# Fitting an antibody to a 4-vinyl reductase domain protein

A lone tryptophan sits on a strand of our target, a 4-vinyl reductase 4VR domain-containing protein. Around it lie glutamates and arginines, and farther across the site, leucine-rich helices offer a greasier surface. The binder facing this mixed terrain is an antibody Fv, a pair of heavy and light variable domains.

The target sequence: MKEFTFDELRQIDRTQLGDQVPLELFRAIRLIGMRQGLPLEGKGTTASIGRKIGESLPVTTLDELLHLFAELRIGLPQIVEQSERWMRIAIEDCFCKGLPVMEEKKVCDLEGAFLEGALGKLLGRKVSVRETKCNVCGDEHCEYEVRIYE

The starting Fv: VH: QVQLQQSGPRLVRPSQTLSLTCAISGDSVSRSFVFWSWIRQSPSRGLEWLGRTSYLSKWRNDYAVSVKSRITVNPDTSRNQFTLQLNSVTPEDTALYYCARQSVDISRGSISYRPYWGQGTLVTVSS VL: QSALTQPASVSGSPGQSITISCTGTSSDVGGGKPVNWYQQHPDKAPKVLLYEVSRRASGVSSRFSGSKSGNTASLTISGLQAEDQADYHCSSYDRNIGRVFGGGTKLTVL

Backbone model:
């Protein structure tokens, strides 16, 4: 059975509603459907979904990947620091900005998994992405630590 | 090949502003994922990172706490260079100043780390 | 301010091995942050020898090796040669301060 490619999802012929849906629908899928409707708050499943989406992205460099984050309105990426196999990446204006603060709760695990899946495919290596800051924790932006393994 | 060429005065009077320029060839100052840094070295302090500028969708500057109140690092895209300004200098700012490019390029199947340093400029702060 | 501690000097004879330490804290060396080593000959810019603790830069001899345990990184130079006489610097990254360097170590080849 043929599966959709990411490029096919970008073919839009919605003449009345166009190519946008409201942010609250994306938030509802993520924070109500996935976190409340799946076992174990969607842990593991969210990571698997995000890695698969990340692997599907039509990008050939990290620069293209981070520009695609802005294009898809996931957030506005910034590099905090980088080395060959280690990085800190901030995402400003992330989908979670403006949600109530809930201490110790980080909700941007799917977006971290996008990075993980895309970088893993680009490099043919294991990549780990860990969320280190989140607007929901009271931080001013979301932030990730990226590690690239041999 | 990326090259960094430094220029600027080598003698600065106390209380004045130290200004140095780092011209870039073989790359663009606005290239994403690149840190354009200033580092200095003196006998009393050793190597000391001062600050940097970088671009990804917008410009970001980061400065060392020790100089944060006095330092500015400015990119200049039209001349493909970046500058250091250090205000209110004292003799303790006498040092060998380096500019540097620090980046990791990640593309399909490839990671590369290629640091580049300018030649160094000895700046003396003296009356 | 230096967050990393190096010995001020070390010495060794040709053919021996020497080790230079670089001690930080749990927020830098001990926190999994990259550690770099630089070699600097007189009147020259520093040159990277090792990055990310143990990876050799292009063209660097296998006589140079690196390791880390807890808060301390180590540079080991085996088969010491006269041209290894230089200053050696370590650096790491601290999440609050940014890039940090050690005070440097002068290696004398006797």
């Amino acid at each position: 059975m043929k599966e959709f490619t990411f490029d096919e999802l970008r073919q839009i012929d919605r003449t009345q509603l166009g190519d946008q849906v409201p942010l609250e629908l994306f938030r509802a899928i993520r924070l109500i459907g996935m976190r409340q409707g799946l076992p174990l708050e969607g842990k593991g499943t969210t990571a698997s979904i995000g890695r698969k989406i990340g692997e599907s992205l039509p990008v050939t460099t990290l620069d293209e990947l981070l520009h695609l984050f802005a294009e898809l309105r996931i957030g506005l990426p910034q590099i905090v620091e980088q080395s060959e196999r280690w990085m800190r990446i901030a995402i400003e204006d992330c989908f979670c900005k403006g949600l109530p603060v809930m201490e110790e709760k980080k909700v941007c695990d799917l977006e971290g998994a996008f990075l993980e899946g895309a970088l893993g495919k680009l490099l043919g290596r294991k990549v780990s992405v860990r969320e280190t800051k989140c607007n929901v924790c009271g931080d001013e932006h979301c932030e990730y630590e990226v590690r690239i393994y041999e | 090949q990326v090259q960094l060429q430094q220029s600027g005065p080598r003698l600065v009077r106390p209380s004045q502003t130290l200004s140095l320029t780092c011209a870039i060839s073989g790359d663009s100052v606005s290239r994403s994922f690149v840190f354009w840094s200033w580092i200095r070295q003196s006998p009393s302090r050793g190597l000391e990172w001062l600050g940097r500028t970088s671009y990804l969708s917008k410009w970001r500057n980061d400065y060392a706490v020790s100089v944060k109140s006095r330092i500015t690092v400015n990119p200049d895209t039209s001349r493909n260079q970046f500058t250091l300004q250090l205000n209110s200098v004292t003799p303790e700012d006498t040092a060998l100043y380096y500019c540097a490019r620090q980046s990791v390029d990640i593309s399909r199947g490839s990671i590369s780390y290629r640091p580049y340093w300018g030649q160094g400029t000895l700046v003396t702060v003296s009356s | 301010q230096s967050a990393l501690t190096q010995p001020a000097s070390v010495s060794g004879s040709p053919g021996q091995s020497i080790t230079i330490s670089c001690t930080g804290t749990s927020s830098d060396v001990g926190g999994g942050k990259p550690v770099n080593w630089y070699q600097q000959h007189p009147d020259k810019a520093p040159k990277v020898l090792l990055y990310e603790v143990s990876r050799r830069a292009s063209g660097v001899s296998s006589r140079f090796s690196g390791s880390k345990s807890g808060n301390t990184a180590s540079l080991t130079i085996s088969g010491l040669q006269a041209e290894d006489q230089a200053d050696y610097h370590c650096s790491s990254y601290d999440r609050n301060i940014g890039r940090v360097f050690g005070g440097g170590t002068k290696l004398t080849v006797l």

All structures and effects on binding here are computed predictions, not measurements. Antibody residues carry H: or L: for the heavy or light chain, and target residues have no prefix. Numbering is sequential along each chain. Each variant is built on the running best, initially the starting Fv, and compared with it.

## L:Glu52→Tyr

In CDR-L2, L:Glu52 hydrogen-bonds to Ser83 and the backbone of Glu84 and Arg85, and forms a salt bridge with Arg85. What happens with a tyrosine here?

The variant ranks worse. The tyrosine cannot be placed reliably, so we can only infer that the lost charge or the added bulk is responsible. Glutamate stays.

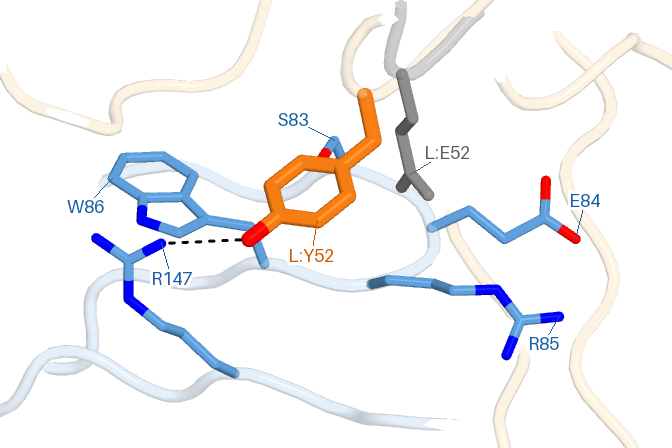
L:Glu52→Tyr, with the old side chain in gray, the new one in orange, and target residues including Ser83, Glu84 and Arg85 in blue. Here and below, any dashes link polar atoms that lie close in one sampled model; the description keeps to bonds found in a majority of the models.

## L:Arg55→Ser

L:Arg55, in the same loop, pairs with Glu150 but also rests against the positively charged Arg85. How does a small, neutral serine compare?

The two rank about level, so arginine is kept. Serine hydrogen-bonds to Arg85, and that bond, along with the relief of repulsion, may offset the lost salt bridge.

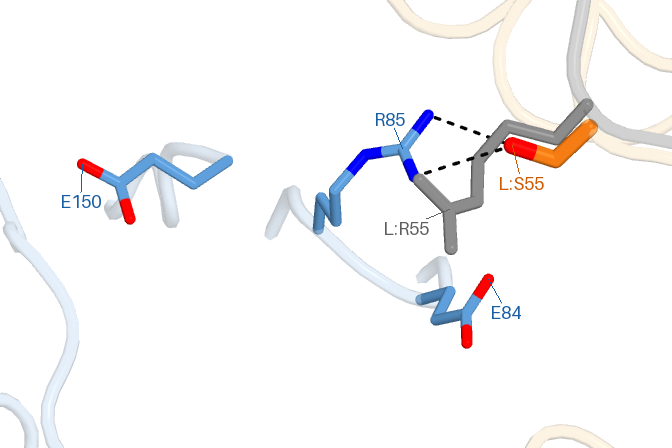
L:Arg55→Ser beside Glu84, Arg85 and Glu150.

## H:Val104→His

H:Val104 in CDR-H3 lies against Gln82, Ser83 and Glu84, with a hydrogen bond from its backbone to Gln82. Does histidine suit this spot?

It is predicted to weaken binding, and valine remains. The histidine's position is uncertain, though a polar ring may be a poor substitute for a compact, nonpolar side chain.

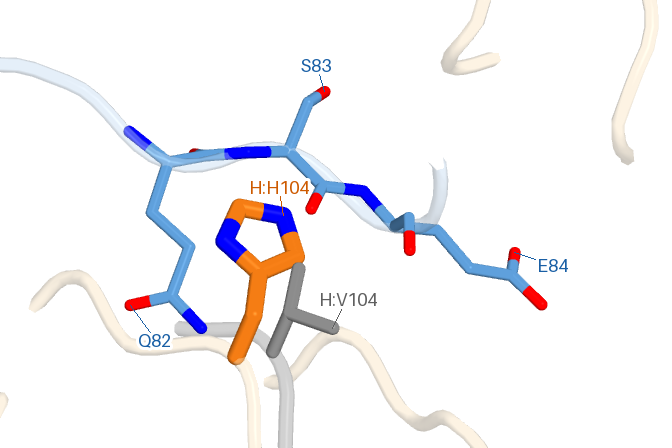
H:Val104→His with Gln82, Ser83 and Glu84.

## H:Ser57→Phe

H:Ser57 in CDR-H2 only grazes Pro77 and Gln78. What does a phenylalanine do in its place?

It comes out far ahead in the prediction and joins the running best. The ring settles against Leu66, His67 and Ala70 on a target helix, and against Pro77. It probably buries a largely nonpolar patch that serine is too short to cover.

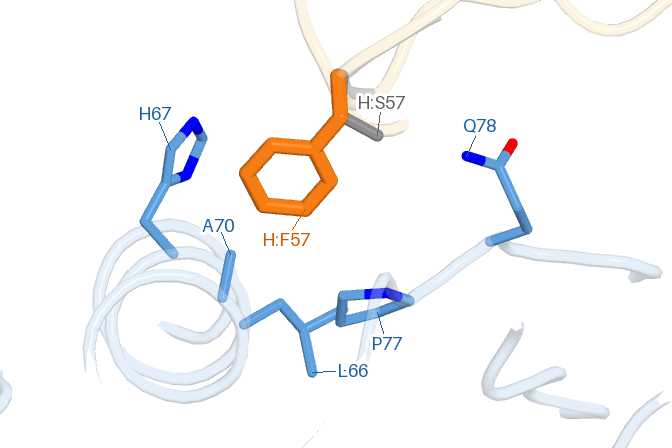
H:Ser57→Phe among Leu66, His67, Ala70, Pro77 and Gln78.

## H:Phe33→Leu

In CDR-H1, H:Phe33 contacts Leu62, Asp63, Leu66 and Ile79, and its backbone bonds to Gln82. How does the smaller leucine fare?

The variant ranks better and becomes the running best. Leucine keeps Leu62, Asp63 and Ile79, while H:Phe57 loses touch with Leu66 and H:Lys58 with Gln78. A shorter contact list does not explain the gain, although leucine may fit more comfortably.

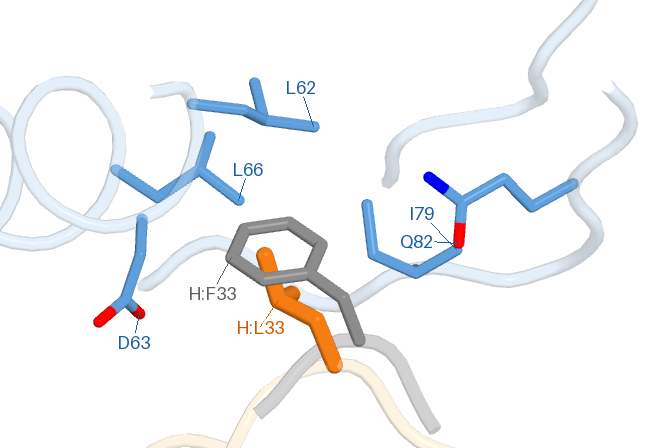
H:Phe33→Leu near Leu62, Asp63, Leu66 and Ile79.

## H:Ser110→Arg

H:Ser110 in CDR-H3 makes only glancing contact with Leu123. Does a long, charged arginine change things?

The prediction hardly moves, and serine stays. Arginine also just brushes Leu123, which suggests that this side chain lies outside the working interface.

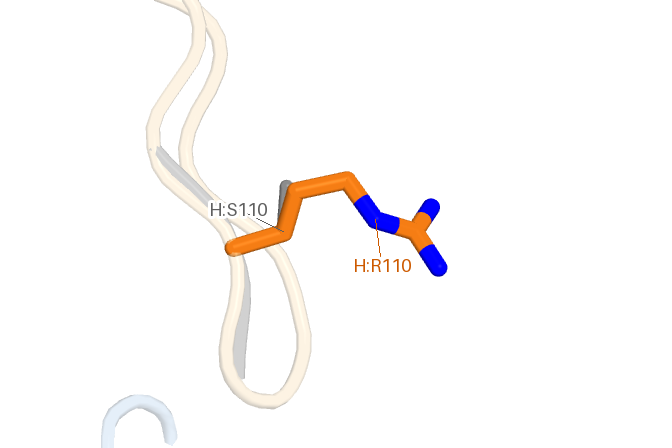
H:Ser110→Arg, with no target residue near enough to draw.

## L:Lys33→Val

L:Lys33 in CDR-L1 leans on that lone tryptophan, Trp86, and forms a salt bridge with Glu145 while sitting close to Arg88. What if it becomes valine?

This mutation is predicted to strengthen binding and is carried forward. Valine still meets Trp86, and elsewhere H:Tyr113 gains contact with Glu84. Removing a positive charge beside Arg88 plausibly outweighs giving up the salt bridge.

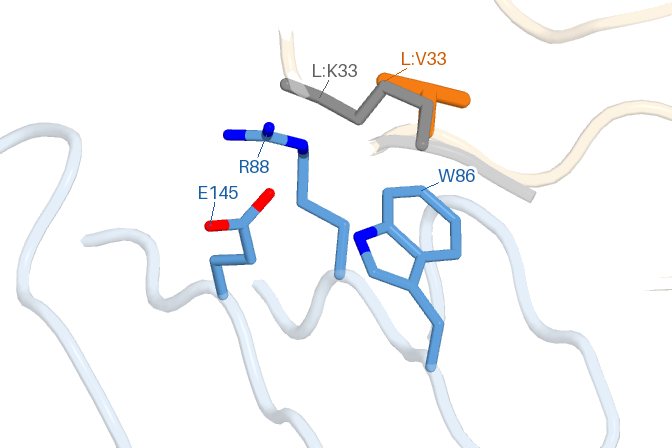
L:Lys33→Val with Trp86, Arg88 and Glu145.

## L:Arg99→Lys

From CDR-L3, L:Arg99 forms a salt bridge with Glu81. Can lysine stand in?

The ranking is essentially unchanged, so the running best keeps arginine. Lysine finds no lasting target contact, hinting that this bridge adds little, perhaps because H:Arg52 also pairs with Glu81.

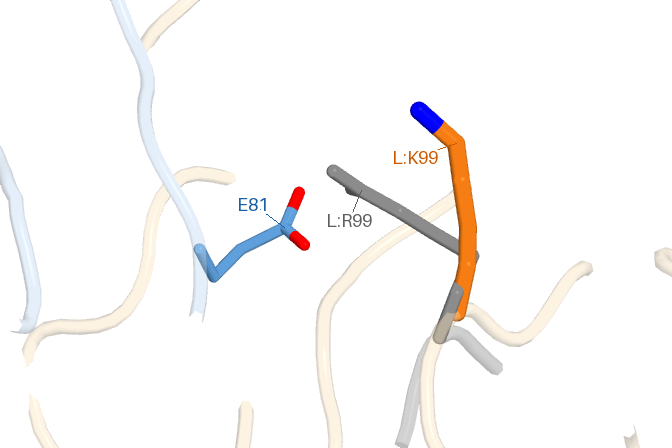
L:Arg99→Lys and the target's Glu81.

## H:Arg108→Lys

H:Arg108 in CDR-H3 holds Thr60 through a hydrogen bond between their backbones. What does a swap to lysine do here?

It comes out neither ahead nor behind in the prediction and is not adopted. The bond to Thr60 survives, as one might expect of a contact that uses no side-chain atoms.

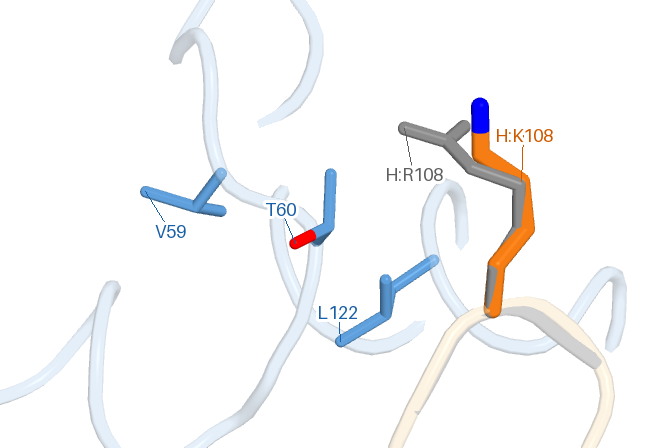
H:Arg108→Lys near Val59, Thr60 and Leu122.

## H:Phe57→His

H:Phe57 now covers His67, Ala70 and Pro77. Would histidine's ring serve there?

Histidine ranks worse, so phenylalanine stays. It touches the same residues and adds a hydrogen bond to Leu66's backbone, while H:Arg52 and H:Leu56 also gain contacts. The likely cost is polarity: a smaller ring that interacts well with water gains less from burial on this patch.

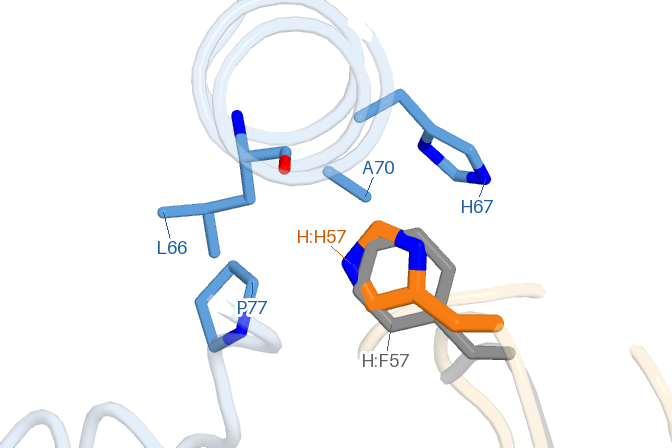
H:Phe57→His against Leu66, His67, Ala70 and Pro77.

## L:Glu52→Asp

L:Glu52 lies along Ser83, Glu84 and Arg85, hydrogen-bonding to each. What comes of shortening it to aspartate?

Predicted binding is about the same, and glutamate is retained. Aspartate gives up those hydrogen bonds but rests on Arg85 and forms a salt bridge with it, while some heavy-chain contacts shift. Set beside the tyrosine result, this suggests that a modestly sized acid matters more than the exact bonds.

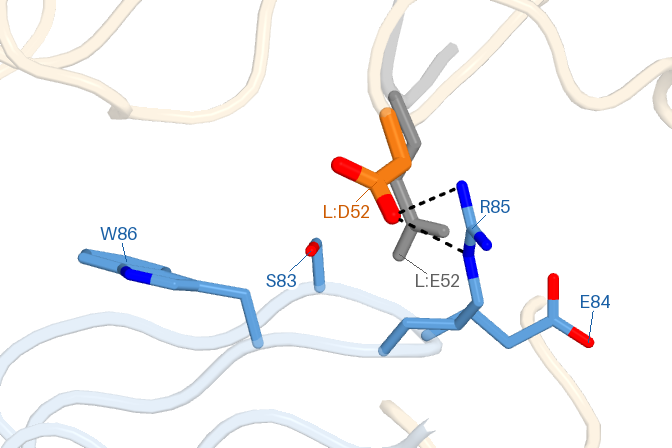
L:Glu52→Asp alongside Ser83, Glu84, Arg85 and Trp86.

## L:Gly32→Asn

L:Gly32 in CDR-L1 bonds to Arg147 through its backbone. Does adding an asparagine side chain matter?

The variant roughly ties with the running best, which keeps glycine. Asparagine touches and hydrogen-bonds to Arg147, and its backbone bonds to Trp86. These polar contacts may only repay the cost of displacing water.

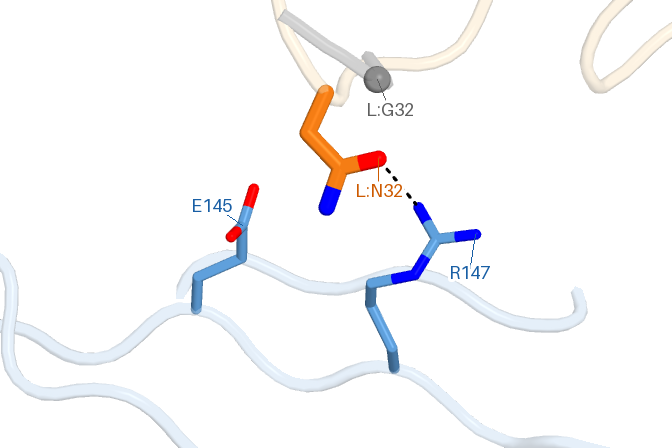
L:Gly32→Asn next to Glu145 and Arg147.

## H:Arg108→Val

H:Arg108 meets Thr60 backbone to backbone. What if valine removes its charge altogether?

No real difference appears in the ranking, and arginine stays. Valine preserves the bond and adds packing against Thr60 and Leu122. With arginine, lysine and valine all comparable, the backbone seems to do the work.

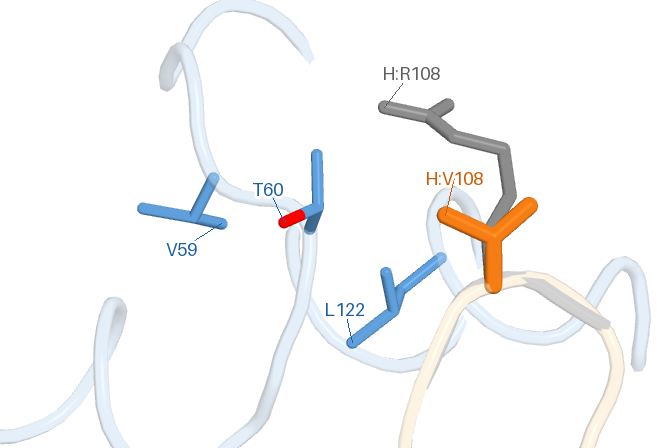
H:Arg108→Val with Val59, Thr60 and Leu122.

## H:Phe57→Met

H:Phe57 presents an aromatic ring to His67, Ala70 and Pro77. How does flexible methionine compare?

It ranks on a par with phenylalanine, which is kept. Methionine covers the same residues, while H:Phe35 picks up Glu81 and H:Leu56 picks up Leu66. Given the serine and histidine results, the patch appears to favor nonpolar bulk, aromatic or not.

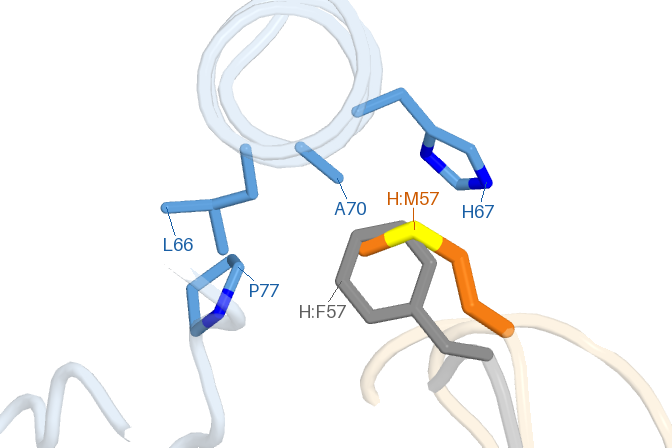
H:Phe57→Met facing Leu66, His67, Ala70 and Pro77.

## H:Phe35→Asn

H:Phe35 in CDR-H1 sits on the strand residues Ile79 and Gln82. Can a polar asparagine take over?

The variant comes out behind in the prediction and is dropped. Asparagine bonds to Ile79's backbone, but the ring's packing is gone. Some neighbors gain contacts, yet the salt bridges from H:Arg52 to Glu81 and H:Lys58 to Glu92 break, and H:Phe57 leaves Pro77. The ring may therefore also help position CDR-H2.

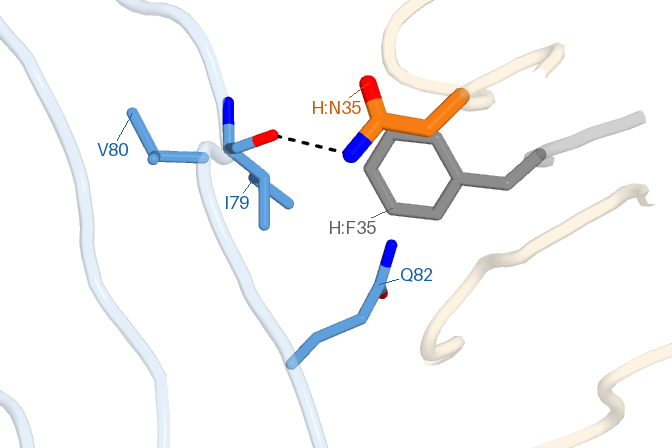
H:Phe35→Asn by Ile79, Val80 and Gln82.

## H:Gly109→Asn

H:Gly109 in CDR-H3 shares a backbone hydrogen bond with Leu122. How does the loop respond to asparagine?

Predicted binding holds steady, and glycine remains. The same bond forms, so this contact apparently does not depend on glycine's flexibility.

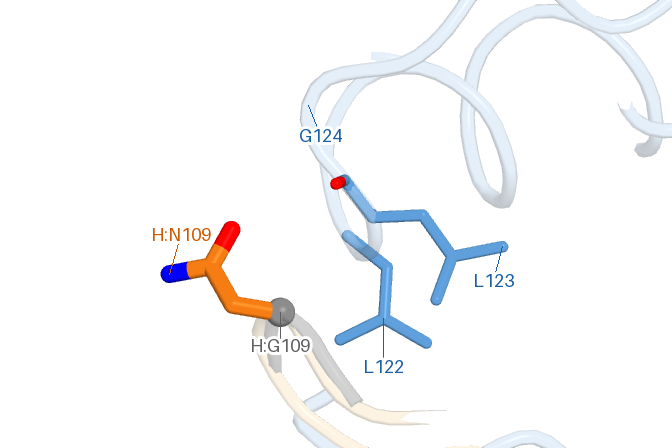
H:Gly109→Asn near Leu122, Leu123 and Gly124.

## H:Val104→Tyr

H:Val104 nestles against Gln82, Ser83 and Glu84. What does tyrosine make of that surface?

It ranks far worse, so valine stays. Tyrosine touches the same residues and makes a backbone bond to Gln82, but H:Tyr113 loses Glu84, among other shifts. Since histidine also falls behind, a reasonable inference is that rings crowd this part of the interface.

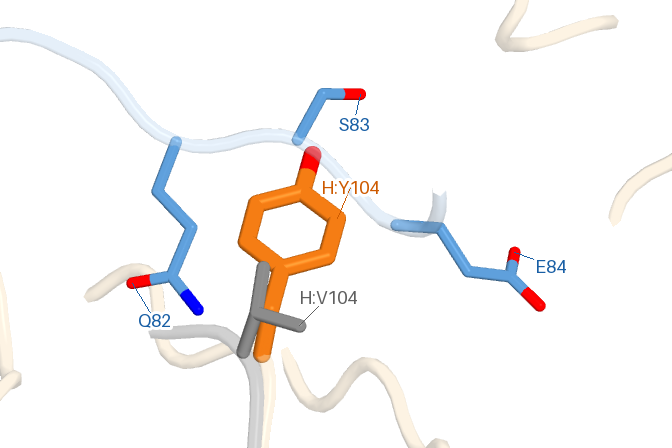
H:Val104→Tyr beside Gln82, Ser83 and Glu84.

## The resulting design

The overall best is H:Ser57→Phe + H:Phe33→Leu + L:Lys33→Val. It ranks far better than the starting Fv, and its interface is predicted with confidence.

Its sequence: VH: QVQLQQSGPRLVRPSQTLSLTCAISGDSVSRSLVFWSWIRQSPSRGLEWLGRTSYLFKWRNDYAVSVKSRITVNPDTSRNQFTLQLNSVTPEDTALYYCARQSVDISRGSISYRPYWGQGTLVTVSS VL: QSALTQPASVSGSPGQSITISCTGTSSDVGGGVPVNWYQQHPDKAPKVLLYEVSRRASGVSSRFSGSKSGNTASLTISGLQAEDQADYHCSSYDRNIGRVFGGGTKLTVL

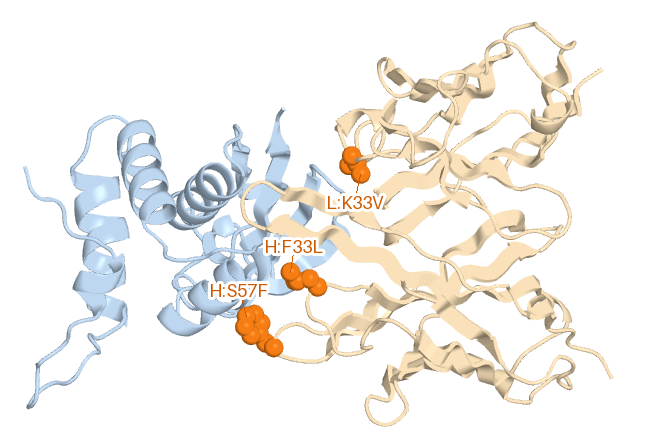
The whole final complex, with the target in pale blue, the binder in pale orange and the mutated side chains as orange spheres.

## What this target wants from a binder

The predictions favor nonpolar side chains sized to their sites. The patch at His67, Ala70 and Pro77 prefers a large one, H:Phe57 or a methionine, over serine or histidine. Nearby, Ile79 and Gln82 suit H:Phe35, while Leu62, Asp63 and Ile79 suit H:Leu33 better than a ring. Compact H:Val104 is preferred against Gln82 through Glu84.

Around Trp86, the favored charge depends on the neighbors: neutral L:Val33 near Arg88, and an acid, L:Glu52 or an aspartate, facing Arg85. H:Arg108 and H:Gly109 bond through their backbones and tolerate the substitutions tried, as do H:Ser110, L:Gly32, L:Arg55 and L:Arg99. The modelled interface also includes packing by H:Ile106 and H:Ile111 and salt bridges from H:Arg52 and H:Lys58, though no variant tests them.

The predictions argue against rings in place of H:Val104, tyrosine in place of L:Glu52, and trading the nonpolar bulk of H:Phe35 or H:Phe57 for an extra hydrogen bond.